# Designing a minibinder against NrdH-redoxin

The target is NrdH-redoxin from Kocuria.

Target sequence: MSTLPAGPAVTLLTRPGCHLCEAARAAVARVTGDLGLGWTELDVDQDPELARRHAEEIPVVLVDGVPRDFWQIDERRLTRLLRERLAG

Starting binder sequence: SAARRRAILRAARRMGRRLFREMKRLLGRRLSDFDIKVEVYAILRNAFPEAPLEDIHEIAKRLR

Computed backbone of the complex, before any changes:
Amino acid sequence: MSTLPAGPAVTLLTRPGCHLCEAARAAVARVTGDLGLGWTELDVDQDPELARRHAEEIPVVLVDGVPRDFWQIDERRLTRLLRERLAG
Amino acid sequence: SAARRRAILRAARRMGRRLFREMKRLLGRRLSDFDIKVEVYAILRNAFPEAPLEDIHEIAKRLR
């Protein structure tokens, strides 16, 4: 049975050796957990096109495929954005 | 308006360059250029909430 939540798709793009990525994972997990949403992590080094397209912006959080924050994730801003998308 | 947006981005670029130079002078022995850009990004994001986030990010990425 699928456990994917209804609502926006939240994706965090990361790469190995990225010293900001652990904090970004924690921030996304807290925000999505508080809202009952799932999220996905993608290692950009597994896909050359993703790596090239996002090379200088890792970590980046995408909501429905659109970048919404970079590097240090602002939890309040992300929460506000996701709440708006859940309401609409 | 387009004119207002251009003025906002010009101000953001000016502030970003000033912030980068000062932080590099004060913290450059302790922080990499990348870490300074990350901090400047966070400051600009909050200072210019009307600016598109990707434009603020691009400003920070290009600081030297």

Both the structures and the binding effects described here are inferred by computation, not observed in experiments.

Variant 1. Once D35->S/R45->L is introduced, the starting design becomes a much weaker binder in the prediction. Both mutations sit on the binder's second helix. There, D35 hydrogen-bonds to target H19, while R45 forms a salt bridge with target D69 and a hydrogen bond to the backbone of target Q72. Serine has less reach than aspartate, and leucine offers neither arginine's charge nor its hydrogen-bond donors. The variant cannot be placed reliably on the target, so lost polar contacts are a plausible cause, though the damage cannot be assigned to either mutation. The starting design remains the parent, the best design so far and the one that receives the next mutations.

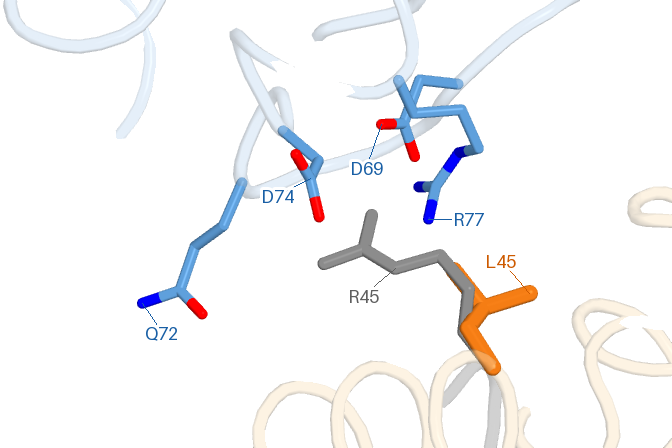
Binder mutation R45->L beside target D69, Q72, D74 and R77, with the old side chain in gray, the new one in orange and target residues in blue. In every panel, a dashed line is a polar contact in that particular model; only those that persist from model to model count as bonds in the text.

Variant 2. After V38->L, predicted binding deteriorates sharply. In the parent, this second-helix valine nestles against target L20, W71 and Q72, but with leucine no convincing complex emerges. The swap looks conservative because both residues are hydrophobic. Leucine, however, is longer and branches farther from the backbone, which suggests that shape matters here as well as greasiness. V38 stays.

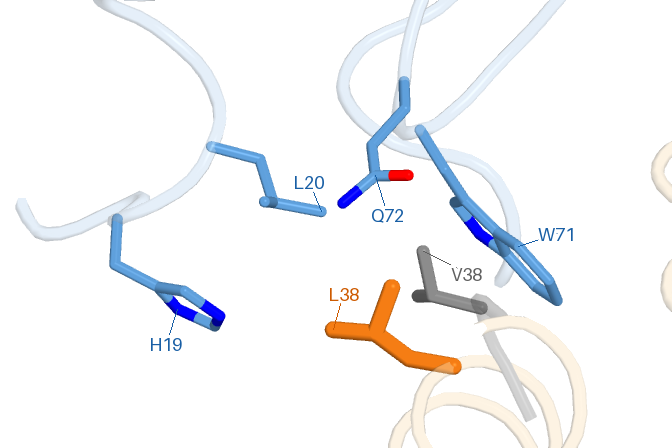
Binder mutation V38->L with target H19, L20, W71 and Q72.

Variant 3. Per the model, Y41->F/H57->A probably impairs recognition of the target. Binder Y41, on the second helix, hydrogen-bonds to target D69 and lies against target F70 and W71. Binder H57, on the third helix, touches the same aromatic pair as well as target E57. The mutations remove the tyrosine's hydroxyl and the histidine's whole ring, and the binder's placement becomes uncertain. Either loss could matter on this evidence, and neither mutation is kept.

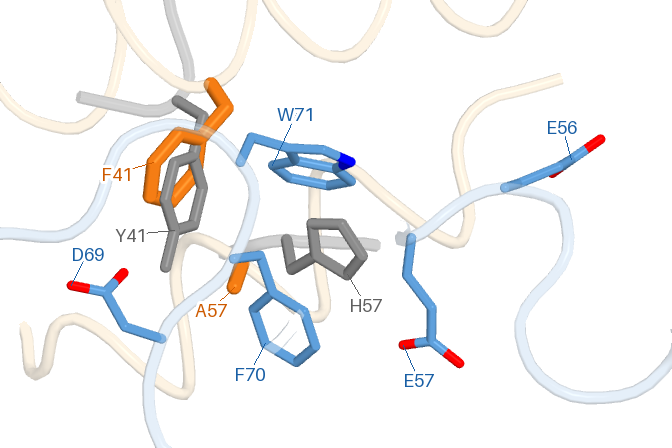
Binder mutations Y41->F/H57->A with target E56, E57, D69, F70 and W71.

Variant 4. Once Y41->F/H57->Y is in the sequence, affinity is expected to be about unchanged. Binder F41 still rests on target F70 and W71 but cannot hydrogen-bond to target D69. Binder Y57 keeps the histidine's packing partners and adds a hydrogen bond to the backbone of target E57, while binder K61 loses touch with target W71. This variant differs from the previous one only at binder position 57, so alongside F41, tyrosine serves better than alanine, probably because it covers more of the aromatic surface. With no net gain, the parent stands.

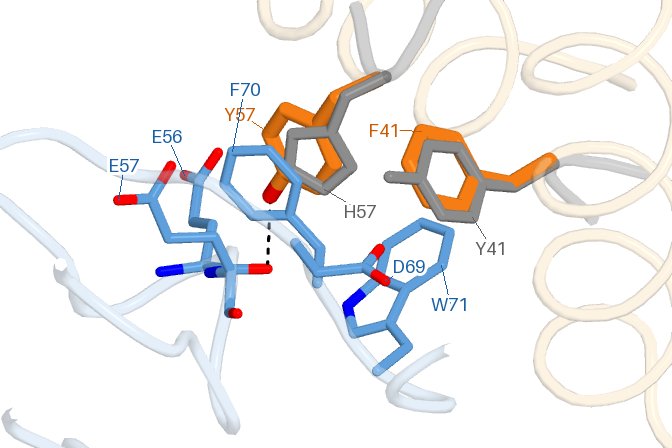
Binder mutations Y41->F/H57->Y with target E56, E57, D69, F70 and W71.

Variant 5. With E39->M/L53->Y introduced, the design is predicted to be neither a tighter nor a weaker binder. On the second helix, binder E39 gives up its hydrogen bond to target Q72, and methionine finds no lasting partner. On the third, binder L53 lies against target R68, F70 and R77, whereas tyrosine leans on target D69 and R77 and hydrogen-bonds to target D74. Binder K61 also picks up contact with target E56. The gains and losses may cancel, or each may be small. The parent is retained.

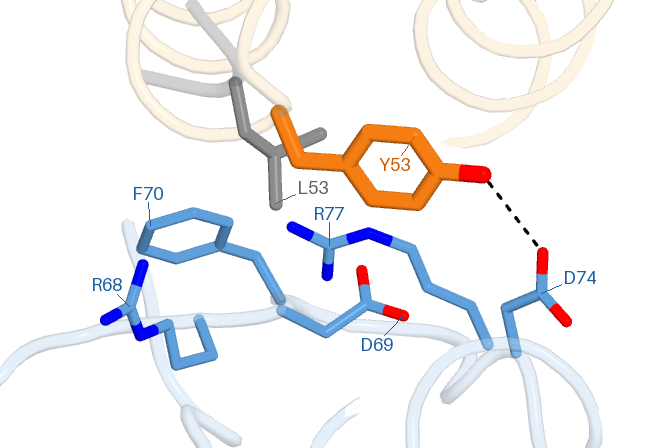
Binder mutation L53->Y with target R68, D69, F70, D74 and R77.

Variant 6. After R29->G/L53->V, modelled binding improves greatly. Binder position 29 is in a loop and makes no consistent contact with the target as either residue. Binder V53 keeps leucine's contacts with target R68 and F70 but not with R77. Elsewhere, binder Y41 gains a hydrogen bond to the backbone of target F70, binder R45 settles against target D69, and binder E54 meets target P67, although binder K61 leaves target W71. The shorter valine may let the helices seat more closely, and glycine may relax the loop, but their contributions cannot be separated. Both mutations are carried forward in the new parent.

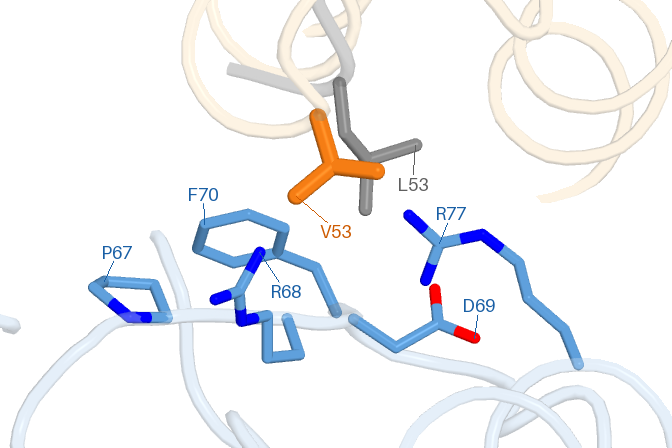
Binder mutation L53->V with target P67, R68, D69, F70 and R77.

Variant 7. According to the model, H57->V probably enhances recognition of the target. Valine keeps this third-helix position against target F70 and W71 while giving up the histidine's contact with target E57. Binder K61 now forms a salt bridge with that glutamate and returns to target W71. A compact nonpolar side chain seems to suit the aromatic rings, and it may leave room for the lysine to reach its partner. Binder E58 also ends up near target E57, but any repulsion between these acids appears to be outweighed. This variant becomes the parent.

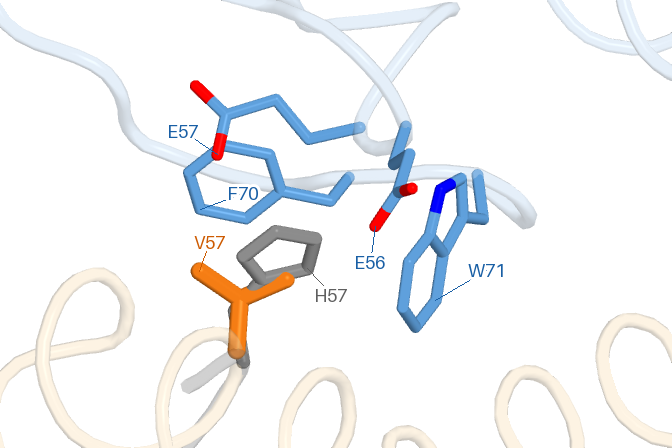
Binder mutation H57->V with target E56, E57, F70 and W71.

Variant 8. With V38->I/E54->W in the sequence, predicted affinity is much lower. Binder I38 still touches target W71 and Q72 but loses L20. Along the same helix, binder F34 parts from target H19 and L20, and binder D35 loses its hydrogen bond to H19. On the third helix, binder E54 had rested on target P67, whereas tryptophan only grazes target V66 and P67. Isoleucine's extra methyl group may lift one end of the second helix, in keeping with the leucine result, though the tryptophan could also contribute. Both mutations are dropped.

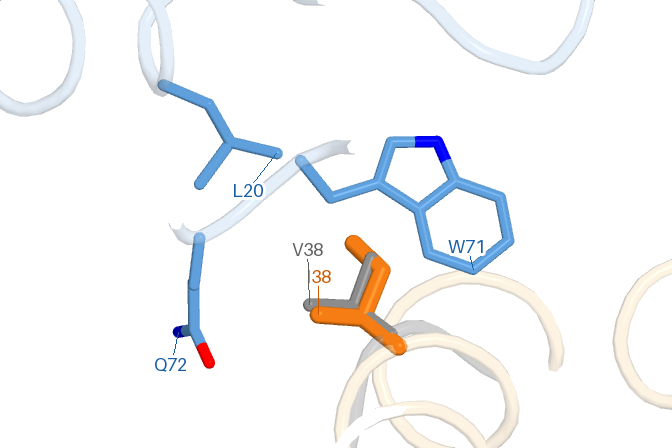
Binder mutation V38->I with target L20, W71 and Q72.

Variant 9. Once D35->Q/V53->D is introduced, the design is computed to be a weaker binder. Binder D53 forms salt bridges with target R68 and R77, but it no longer covers target F70 as valine does. Binder Q35 fails to keep the hydrogen bond to target H19, and binder F34 loses that histidine too. Binder R45 also gives up its packing on target D69 and its bond to the backbone of target Q72. The new charge pairs apparently do not repay these scattered losses, and the parent is unchanged.

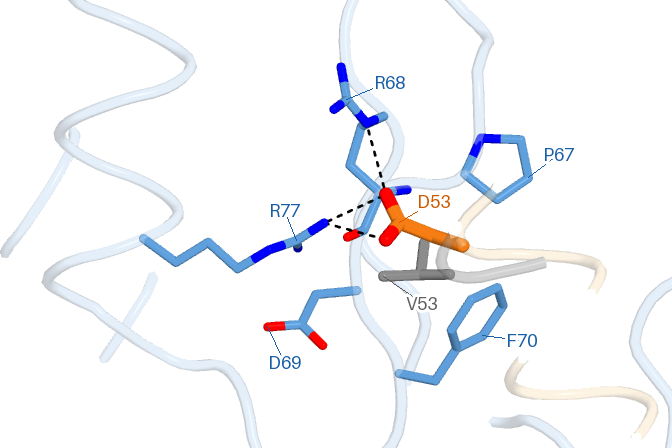
Binder mutation V53->D with target P67, R68, D69, F70 and R77.

Variant 10. Predicted binding after A42->K/V53->S deteriorates severely. Binder A42, on the second helix, only brushes target Q72, and lysine reaches far enough to hydrogen-bond with it. Binder S53 keeps contact with target F70 but loses R68. Meanwhile, binder E54 leaves target P67, and binder K61 gains target E56. Serine may be too small and polar to replace valine, and the lysine may sit uneasily a helical turn from the binder's positive R45. The contacts alone do not explain so large a drop. Neither mutation is kept.

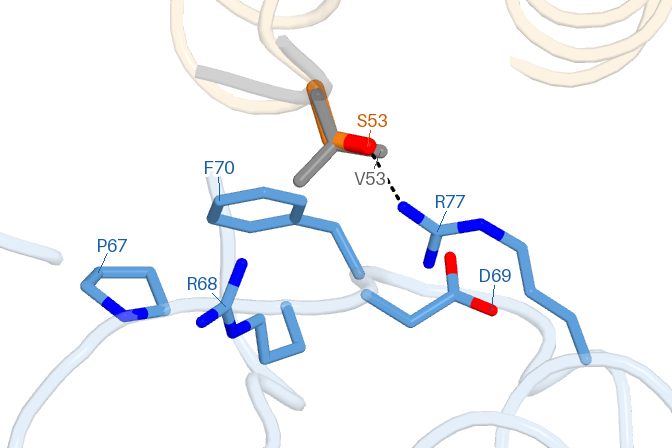
Binder mutation V53->S with target P67, R68, D69, F70 and R77.

Variant 11. Per the model, A42->E/R45->K probably weakens recognition of the target. In the current parent, binder R45 forms salt bridges with target D69 and D74, lies against target D69 and R77, and hydrogen-bonds to the backbone of target Q72. Lysine preserves the charge but holds only D69, probably because it lacks arginine's broad, branched tip. Binder E42 puts a negative charge near that same target aspartate, and binder D35 loses its bond to target H19. Either mutation could be costly, and the parent stays.

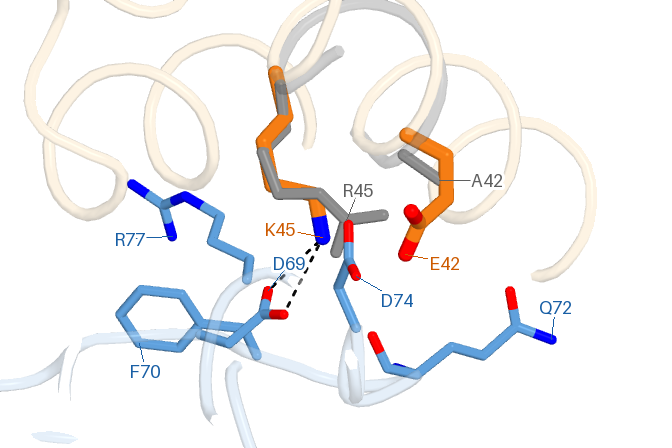
Binder mutations A42->E/R45->K with target D69, F70, Q72, D74 and R77.

Variant 12. Once E39->H/E54->A is in place, affinity is expected to be lower. Binder H39 does not maintain the glutamate's hydrogen bond to target Q72. Binder A54 loses the contact with target P67 and only skims target F70. Since variant 5 sheds the same Q72 bond with no net penalty, the shortened side chain at position 54 is a reasonable suspect, though this pair does not isolate it. The parent keeps both glutamates.

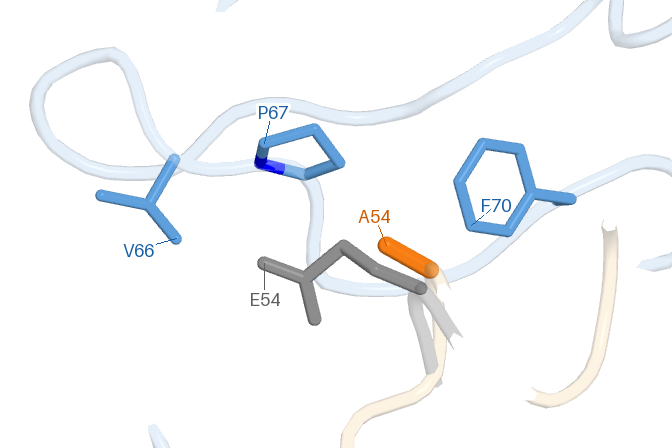
Binder mutation E54->A with target V66, P67 and F70.

Variant 13. With V53->E introduced, the design becomes a far weaker binder in the prediction. Valine sits against target R68 and F70, and the glutamate variant yields no dependable binding arrangement. An acid might seem a natural partner for target R68 and R77, but this position also faces a phenylalanine ring, where shielding a charge from water is probably costly. Here a single mutation is responsible, and the result agrees with the aspartate and serine variants. V53 is retained.

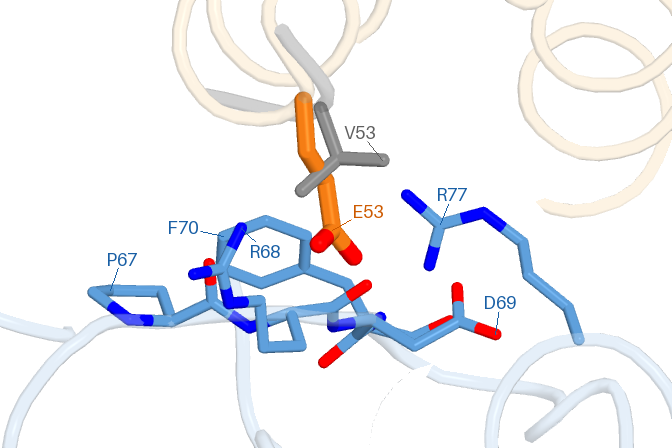
Binder mutation V53->E, with the variant laid onto the parent's pose, beside target P67, R68, D69, F70 and R77.

Variant 14. After D35->E/K37->G, computed binding falls steeply. Glutamate keeps the charge of binder D35 but is one carbon longer, and the hydrogen bond to target H19 disappears, along with binder F34's contact with that residue. Binder position 37 hardly reaches target W71 as either lysine or glycine, but glycine tends to destabilize helices and may loosen the second helix. Poor reach, a floppier helix or both could be at work. The parent is kept.

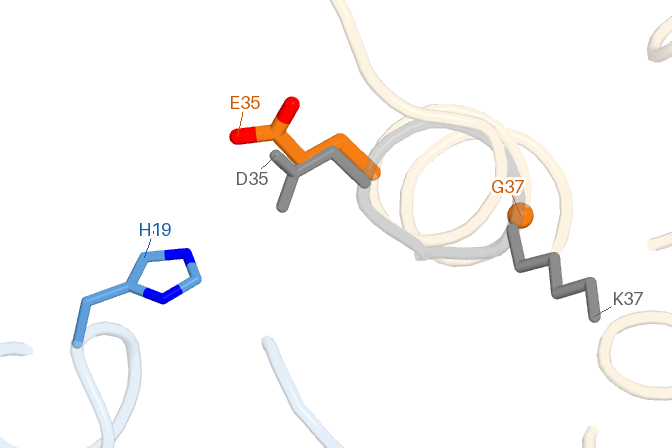
Binder mutations D35->E/K37->G with target H19.

Variant 15. The model indicates that Y41->L probably impairs recognition of the target severely. Binder Y41 lies against target F70 and W71 and hydrogen-bonds to target D69 and the backbone of F70. Leucine has neither the ring nor the hydroxyl, and the variant finds no well-defined position on the target. Because phenylalanine is tolerated in variant 4, albeit with a second mutation, the ring looks like the more important feature. Y41 stays.

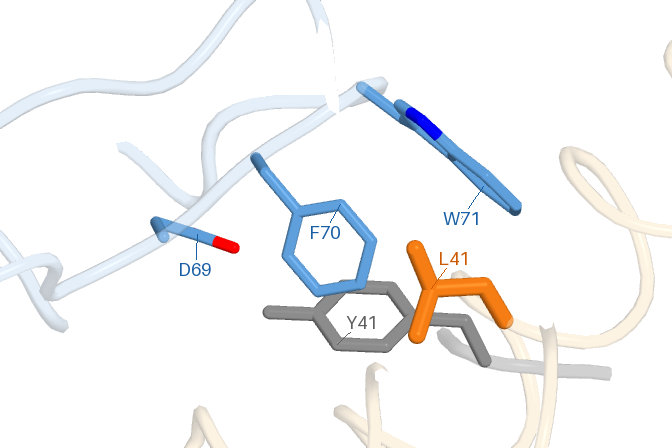
Binder mutation Y41->L with target D69, F70 and W71.

Variant 16. Once E39->N is in the sequence, predicted affinity is about the same. The binder loses its hydrogen bond to target Q72, and the shorter asparagine makes no persistent contact in its place. That bond therefore seems to contribute little, perhaps because water can satisfy the same groups. The mutation is not carried forward.

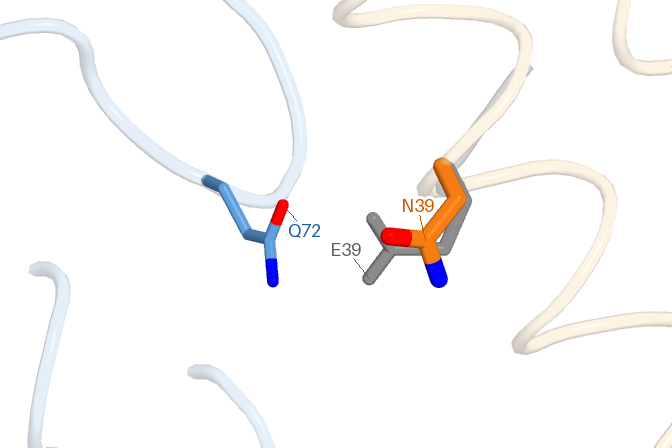
Binder mutation E39->N with target Q72.

The best design overall is variant 7, which carries R29->G/L53->V/H57->V. It is predicted to bind far better than the starting design, and its interface is modelled with confidence.

Final binder sequence: SAARRRAILRAARRMGRRLFREMKRLLGGRLSDFDIKVEVYAILRNAFPEAPVEDIVEIAKRLR

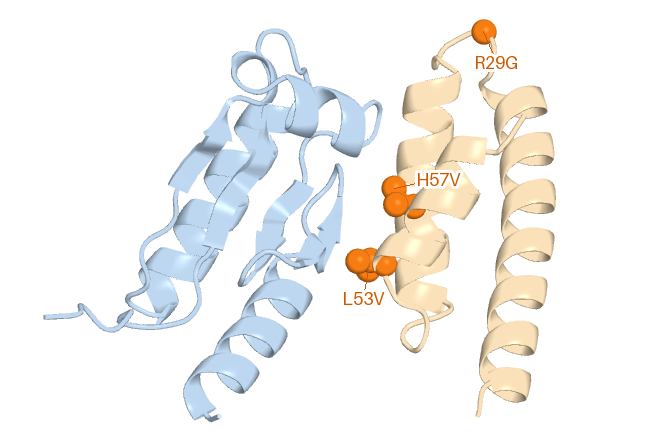
The final complex, with the target in pale blue, the binder in pale orange and the side chains that differ from the start as orange spheres.

The predictions favor a binder that covers target F70 and W71 with closely fitting side chains. On the binder, that means an aromatic ring at position 41 and compact valines at 38, 53 and 57, supported by F34 and A60. Around this core, they favor arginine at binder position 45 for target D69, D74 and the Q72 backbone, and a short aspartate at 35 for target H19, although both positions are changed only in paired mutations. The best design also sets binder K61 against target E57 and W71, and binder E54 against target P67. The hydrogen bond from binder position 39 appears dispensable.

The clearest things to avoid in the binder are leucine at 38 or 41 and glutamate at 53. Paired mutations also caution against isoleucine at 38, aspartate or serine at 53, alanine at 57, a charge at 42, alanine or tryptophan at 54, and glycine within the second helix. On this target, the predictions favor preserving a snug nonpolar fit over adding salt bridges or hydrogen bonds at its expense.